User: The target is copper resistance protein C from Idiomarinaceae.

Target sequence: MKNLLKVALGAAMLLSISAHAHDELISSTPGDGTLLTASPSQIKLTFSGEVRLISVELLSDSGDTQALDFTMSRTAQAVKEIPVADDLSAGTYTVEWRAMSSDSHRMSGAFSFEVK

Starting nanobody, numbered sequentially along the chain: QVQLQESGGGTVQPGGSLKLSCSAAPEDIDDLFAMGWFRQAPGQEREFVAGIYLLSGLAYYADSVKGRFTISRDNAMNAVYLQMNSVKAEDTAVYYCAARDFGSTKPSQEDFKYWGQGTQVTVSS

Folding the sequences together gives this model.
């Protein structure tokens, strides 16, 4: 006779990991630390839940702000797409974002990418 | 609203080093978009020296100080610093700390809403 069941106690703890998820940035396009061969047409932010994006900044490594077509929405959303107004020259860029979760907690973060 | 206080000014010989500090209160610097240093020599207009974006830590500099000055942040002390190395006579000025709480398309003196009182740096032999 073969016991097909694994020890379930450890698996039950792992299955509850999703209960620790918070509204947070789970992915971006461009991705953090990526190298692009062409200027991106937009910044895409994907959050684990619906958020209200308060601000987003696109910064060159010289500290200059690059133009984004961003308008703060009154509607909370999990996915935000922000067009890049002008082509980016070769270099390293930093995105800074600030948001408000649906329960009114402030959230923020930053990531970087490179354009070849 | 935030109040800024500079410290660390003084007299330094050419080629020497000096570290300026700017403390912020009561607002956490994490709630600001950027902080920076400006300077004004007698009879001159105030000019940008260095800036830092507080969320990312991205630092940027005026050409005249690039490679000699380093701006940094200290969230635990709620402060930013300007490490001045290889100082020159031309660095003699009153140094002002400044901050802004919103982003703009271009960092400039007009975008900085909060200012310290200034600290004197004198480079003399």
């Amino acid at each position: 006779m073969k016991n097909l069941l694994k020890v379930a106690l450890g698996a039950a703890m792992l299955l509850s990991i999703s209960a620790h998820a918070h509204d947070e940035l789970i992915s971006s396009t461009p991705g953090d630390g990526t190298l692009l061969t062409a200027s991106p047409s937009q910044i895409k932010l994907t959050f684990s839940g619906e958020v209200r994006l308060i601000s987003v900044e696109l910064l060159s490594d010289s500290g200059d702000t690059q133009a984004l077509d961003f308008t703060m929405s009154r509607t909370a959303q999990a996915v935000k797409e922000i067009p890049v107004a002008d082509d980016l020259s070769a270099g390293t860029y930093t995105v800074e974002w600030r948001a408000m979760s649906s329960d009114s907690h402030r959230m923020s973060g930053a990531f970087s990418f490179e354009v070849k | 609203q935030v109040q800024l206080q500079e410290s660390g000014g003084g007299t330094v010989q050419p080629g020497g080093s000096l570290k300026l500090s700017c403390s912020a209160a009561p607002e956490d610097i994490d709630d600001l978009f950027a902080m920076g240093w400006f300077r004004q020599a007698p009879g001159q207009e105030r000019e940008f020296v260095a800036g830092i974006y507080l969320l990312s830590g991205l630092a940027y500099y005026a050409d005249s100080v690039k490679g000699r000055f380093t701006i940094s942040r200290d969230n635990a002390m709620n402060a930013v610093y300007l490490q001045m190395n290889s100082v020159k006579a031309e660095d003699t000025a009153v140094y002002y700390c400044a901050a802004r709480d919103f982003g703009s398309t271009k960092p400039s003196q007009e975008d900085f809403k909060y200012w310290g009182q200034g600290t004197q740096v004198t480079v003399s032999s």

Expert: Every structure and outcome here is a computed prediction, not a laboratory measurement.

User: The first design changes the nanobody by Asp31Gln + Phe33Leu + Tyr53Asp + Gly103Asn. On the target, Asp31 forms a salt bridge with Arg106, Phe33 rests on Glu57, and Tyr53 lies against Leu59 and Gly63, hydrogen-bonding to the latter's backbone. Gly103 has no lasting contact. What happens?

Expert: It ranks far lower than the starting sequence, which remains the parent. No reliable pose emerges. Losing the salt bridge and swapping Tyr53's ring for a charge near an acidic surface could both hurt, but the four changes cannot be separated.

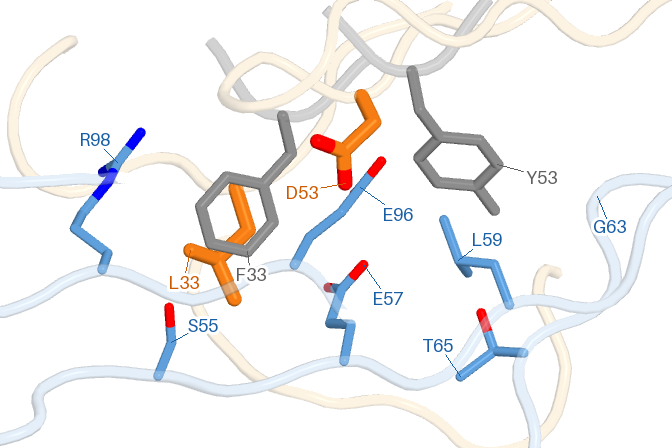
Tyr53Asp and Phe33Leu near target Glu57, Leu59 and Gly63, with old side chains gray, new ones orange and target residues blue. In every panel, a dashed line is a polar contact in that particular model; a bond that most other predictions lack is treated as absent in the text.

User: What about Asp30Tyr + Ser56Trp? Asp30 grazes target Arg98, while Ser56 sits against target Glu96 and hydrogen-bonds to it through both backbone and side chain.

Expert: The pair is predicted to bind much worse, with no dependable placement. Tryptophan lacks serine's hydroxyl and probably crowds this spot, though Asp30Tyr may contribute.

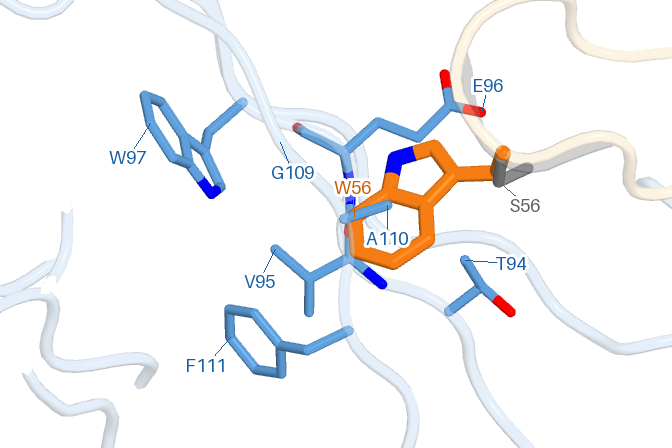
Ser56Trp overlaid on the parent pose, near target Thr94, Glu96 and Ala110.

User: Next is Asp31Val + Leu55Pro. Asp31 pairs with target Arg106, and Leu55 nestles against target Glu96, Ser108 and Gly109.

Expert: This is computed to be strongly unfavorable, and the pose becomes uncertain. Valine cannot form the salt bridge, and proline may distort the CDR2 loop just before Ser56. Either could be responsible.

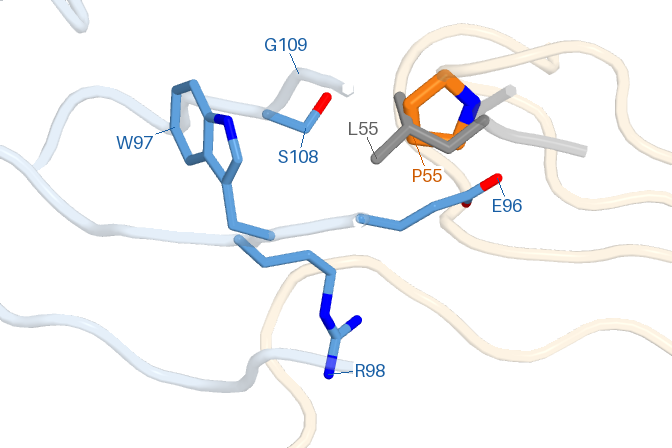
Leu55Pro beside target Glu96, Ser108 and Gly109.

User: How does Phe33Leu + Leu55Ala + Thr105Asp + Pro107Gly fare? Phe33 meets target Glu57, and Leu55 covers target Glu96, Ser108 and Gly109. In CDR3, Thr105 brushes target Thr65, and Pro107 skims target Gly63, Asp64 and Thr65.

Expert: It ranks far below the parent sequence, without a credible pose. Plausibly, alanine leaves Leu55's patch underfilled, aspartate is repelled by nearby target acids, or glycine loosens the loop.

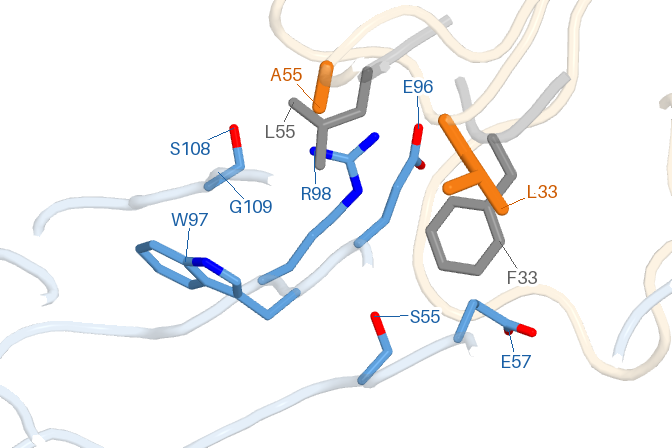
Leu55Ala and Phe33Leu with target Glu57, Glu96, Ser108 and Gly109.

User: And Phe102Arg + Thr105Arg? Phe102 has no stable partner, and Thr105 only brushes target Thr65.

Expert: This design is predicted to bind better and becomes the parent sequence. Arg102 still has no stable partner, Arg105 lightly touches the target from Asp64 to Ala67, and Tyr53 gains contact with target Glu96. Positive charge may suit this acidic face, but no new salt bridge appears to confirm that.

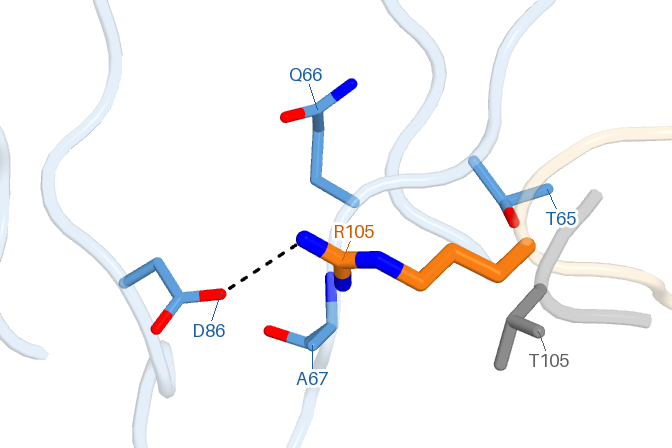
Thr105Arg near target Thr65, Gln66, Ala67 and Asp86.

User: What does Tyr53Leu + Leu55Ile do? Tyr53 touches target Leu59, Gly63 and Glu96, with its hydrogen bond to the Gly63 backbone. Leu55 contacts target Glu96, Arg98, Ser108 and Gly109.

Expert: It ranks much lower, and no trustworthy pose remains. I suspect Tyr53Leu, since leucine supplies neither the broad ring nor the hydroxyl, whereas isoleucine keeps position 55's size and hydrophobic character.

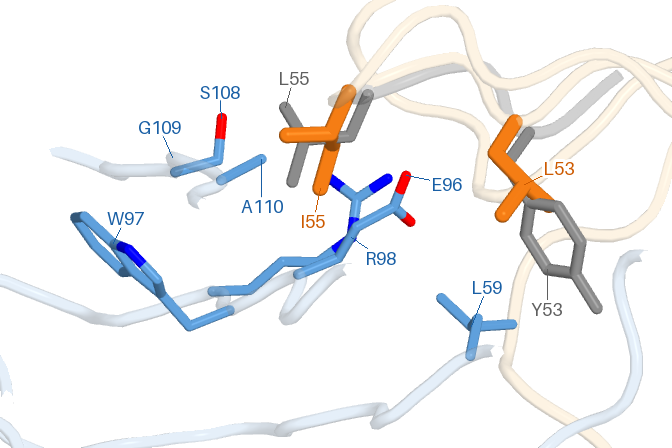
Leu55Ile and Tyr53Leu near target Leu59, Glu96 and Ser108.

User: Consider Ala59Val + Tyr60Trp. Ala59 grazes target Asp61, and Tyr60 lies over target Ser62 and Gly63.

Expert: The ranking is essentially unchanged, so the parent sequence stays. Val59 and Trp60 make the same contacts as their predecessors. This edge of the site seems to have room for a larger ring without rewarding it.

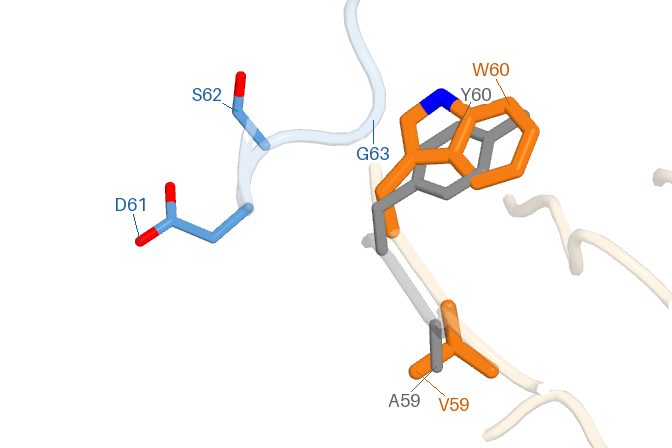
Tyr60Trp and Ala59Val beside target Asp61, Ser62 and Gly63.

User: What of Leu58Ile + Tyr60Phe? The nanobody's Leu58 leans on target Leu59, and Tyr60 covers target Ser62 and Gly63.

Expert: Predicted binding is far worse, with no well-defined pose. Isoleucine branches closer to the backbone and may fit poorly against target Leu59. Phenylalanine lacks the polar group that tyrosine and tryptophan both carry, but the parent shows no hydrogen bond there, so the cause stays unclear.

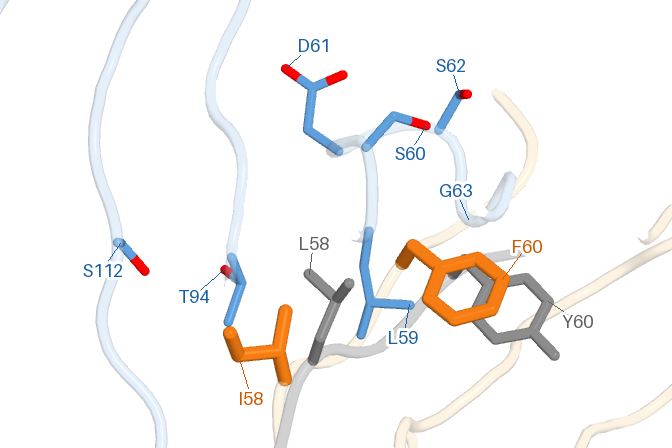
Leu58Ile and Tyr60Phe near target Leu59, Ser62 and Gly63.

User: Now Leu55Ile + Pro107Ile. Leu55 sits on target Glu96, Arg98, Ser108 and Gly109, while Pro107 just reaches target Asp64.

Expert: It ranks about level with the parent sequence and is not carried forward. Ile55 keeps all of leucine's partners, and Ile107 settles against target Gly63. Isoleucine appears acceptable at 55, which points toward Tyr53Leu as the earlier problem.

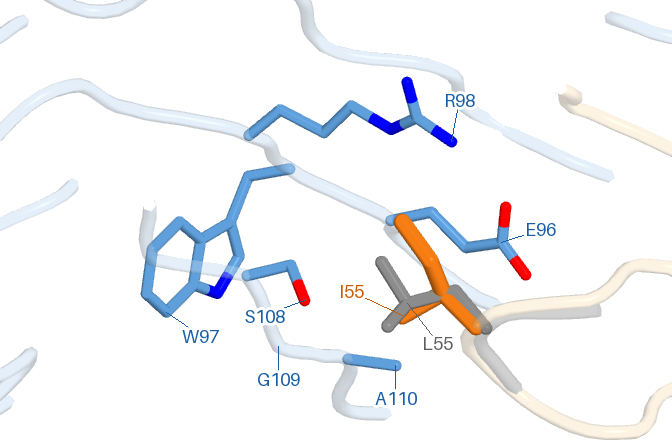
Leu55Ile with target Glu96, Arg98, Ser108 and Gly109.

User: How about Ser104Asn + Gln109Arg? Ser104's backbone hydrogen-bonds to target Thr65, and Gln109 makes no consistent contact.

Expert: These changes are computed to be favorable, giving a new parent sequence. Arg109 hydrogen-bonds to the backbone of target Ser62 and rests on target Gly63. Its reach likely helps, though it is not tested alone. The gain comes even as Asn104 has no steady partner, Tyr53 loses contact with target Glu96, and Arg102 approaches the similarly charged target Arg98.

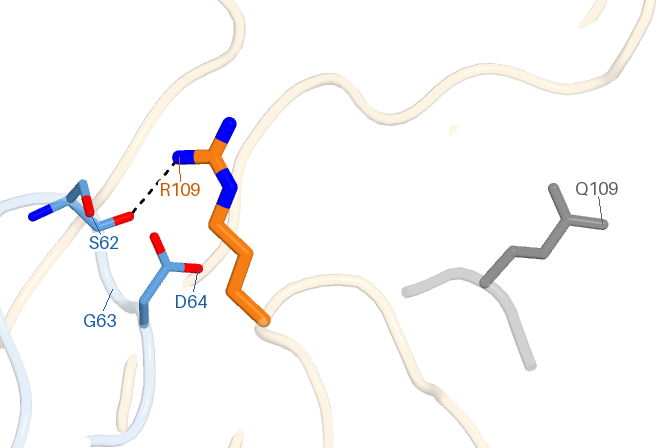
Gln109Arg beside target Ser62, Gly63 and Asp64, with the old binder overlaid on the new pose.

User: Take Leu55Arg + Ser56Asn + Ala59Asn + Lys106Tyr. Leu55 meets target Glu96, Ser108 and Gly109, and Ser56 hydrogen-bonds to that glutamate. Ala59 grazes target Asp61, and Lys106 grazes target Thr65 and Leu68.

Expert: The design ranks far lower and cannot be placed with confidence. Arginine may be too long and polar for position 55, and asparagine may miss serine's bonding geometry. With four changes, neither explanation is certain.

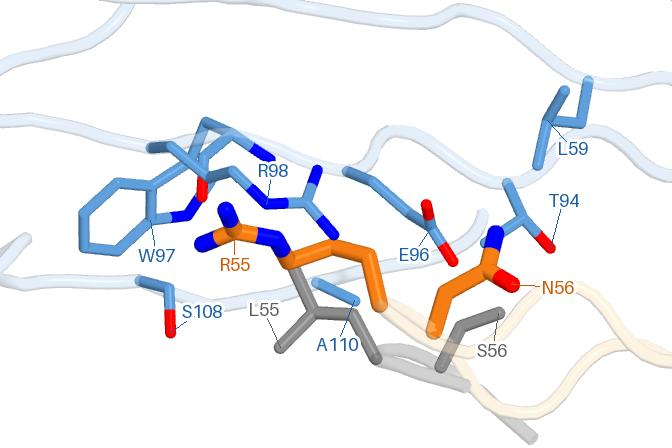
Leu55Arg and Ser56Asn overlaid on the parent pose, near target Glu96, Arg98 and Ser108.

User: And Leu55Ile + Lys106Arg? Leu55 again starts against target Glu96, Ser108 and Gly109, with Lys106 lightly touching target Thr65 and Leu68.

Expert: This one is predicted to bind worse, so the parent sequence holds. Ile55 keeps those contacts and adds target Arg98, but the nanobody's Arg106 finds no regular partner. Leu32's backbone gains a hydrogen bond to target Arg98, and Tyr53 regains target Glu96. Arg109, however, loses its hold on target Ser62 and Gly63, which may outweigh those gains.

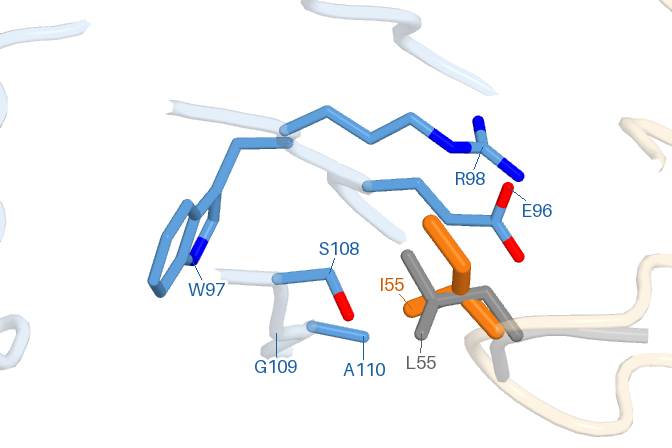
Leu55Ile among target Glu96, Arg98, Ser108 and Gly109.

User: What happens with Tyr53Ile + Leu55Val + Ser56Ile + Arg102Lys? Tyr53 contacts target Leu59 and Gly63, Leu55 covers target Glu96, Ser108 and Gly109, Ser56 bonds to target Glu96, and Arg102 lies against target Arg98.

Expert: The set is computed to be highly unfavorable, leaving no convincing pose. It removes the hydroxyls at both 53 and 56 and puts three beta-branched residues into a short loop, which probably disrupts CDR2's fit. The effect of Arg102Lys cannot be read separately.

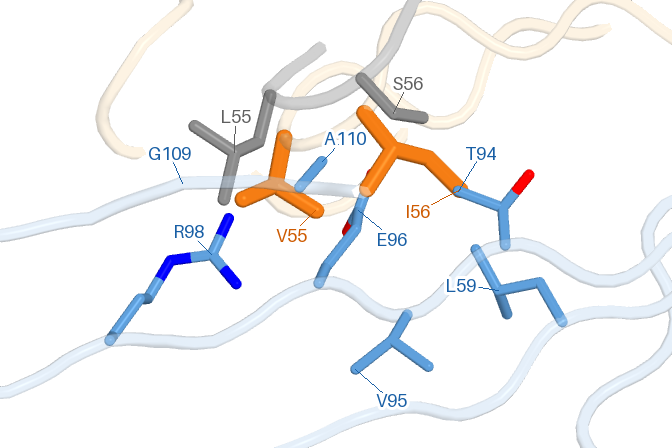
Leu55Val and Ser56Ile overlaid on the parent pose, near target Leu59, Glu96 and Gly109.

User: Then Phe33Ser + Leu55Ile + Lys106Arg + Pro107Ile. Phe33 by now has no persistent contact, and Leu55 rests on target Glu96, Ser108 and Gly109. Lys106 skims target Thr65 and Leu68, and Pro107's backbone hydrogen-bonds to target Thr65.

Expert: It ranks higher and becomes the parent sequence. The pose shifts, with the nanobody's Arg106 forming a salt bridge to target Asp86 and Ile107 adding a backbone-to-backbone hydrogen bond with target Thr65. Ile55 keeps its patch, and Ser33 grazes target Glu57 and Glu96. Tyr53 adds contacts with target Thr65 and Glu96, and Gly103's backbone bonds to target Glu57.

Since Leu55Ile + Lys106Arg alone ranks lower, Phe33Ser, Pro107Ile or both appear to make the difference. Replacing proline frees a backbone NH for bonding, and the small serine may give CDR3 room to settle.

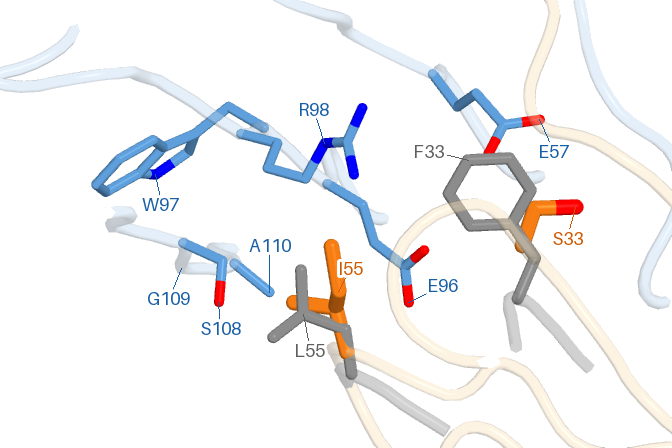
Leu55Ile and Phe33Ser near target Glu57, Glu96 and Ser108.

User: What about Leu54Asp + Ser56Asn? Leu54 lightly touches target Glu96, and Ser56 keeps its hydrogen bonds to that residue.

Expert: The prediction is for much worse binding, with the pose unresolved. Aspartate brings a negative charge near the glutamate, and asparagine may again be a poor substitute for serine.

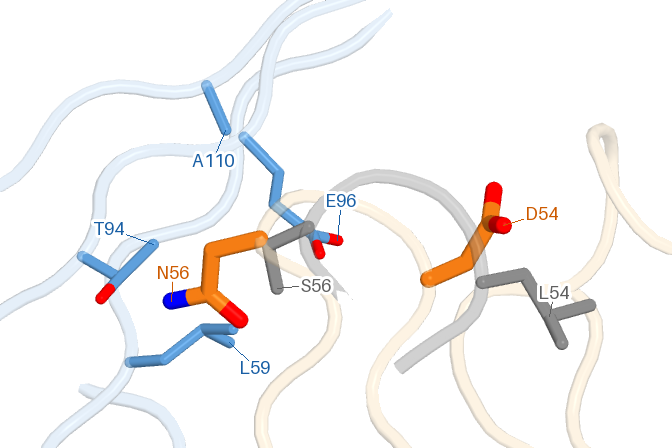
Ser56Asn and Leu54Asp overlaid on the parent pose, near target Leu59, Thr94 and Glu96.

User: How does Asp30Glu + Gly57Asp + Tyr60His + Arg109Lys fare? Asp30 now forms a salt bridge with target Arg106 and bonds through its backbone to target Arg98. Gly57 grazes target Glu96, Tyr60 covers target Ser62 and Gly63, and Arg109 lies along target Ser62 to Asp64, hydrogen-bonding at both ends.

Expert: It ranks far below the parent sequence and yields no reliable pose. Asp57 may strain the CDR2 turn and repel target Glu96, while lysine cannot fully mimic arginine's flat, hydrogen-bonding tip. No single change can be blamed.

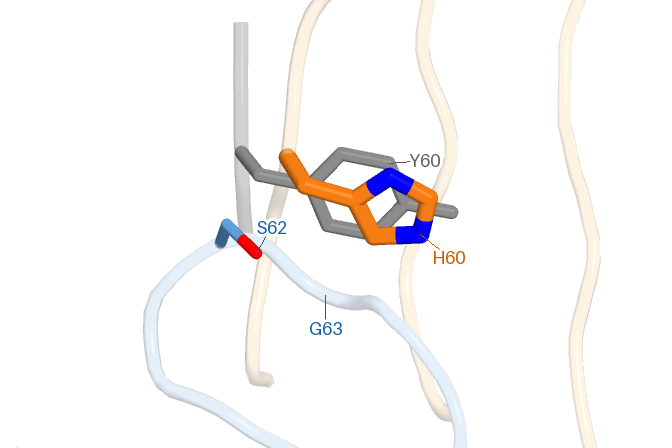
Tyr60His beside target Ser62 and Gly63.

User: Which design is best overall, and what does this target want?

Expert: The best carries Phe33Ser + Leu55Ile + Phe102Arg + Ser104Asn + Thr105Arg + Lys106Arg + Pro107Ile + Gln109Arg. It ranks far higher than the start, with a confidently predicted interface.

Its sequence is: QVQLQESGGGTVQPGGSLKLSCSAAPEDIDDLSAMGWFRQAPGQEREFVAGIYLISGLAYYADSVKGRFTISRDNAMNAVYLQMNSVKAEDTAVYYCAARDRGNRRISREDFKYWGQGTQVTVSS

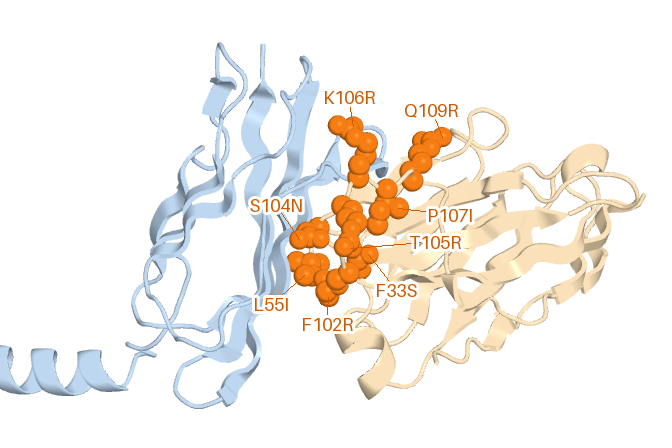
The whole final complex, with the target pale blue, the binder pale orange and side chains that differ from the start as orange spheres.

The predictions favor a largely preserved CDR2: Tyr53 spanning target Leu59 and Gly63, leucine or isoleucine at 55, Ser56 bonding to target Glu96, Leu58 against target Leu59, and tyrosine or tryptophan at 60. In CDR1, they favor aspartates at 30 and 31, which end up paired with target Arg106 and Arg98, respectively.

In CDR3, they favor arginines, with position 106 reaching target Asp86 and 109 holding the target's Ser62 to Asp64 stretch. Backbone hydrogen bonds matter here too: Asn104 meets target Leu68 and Phe70, while Arg105 and Ile107 meet target Thr65. A small serine at 33 accompanies this arrangement.

The predictions argue against replacing Tyr53 or Ser56, removing the CDR1 acids, shrinking or charging position 55, and adding acids near target Glu96. Because every change comes with others, these preferences are inferred from combinations.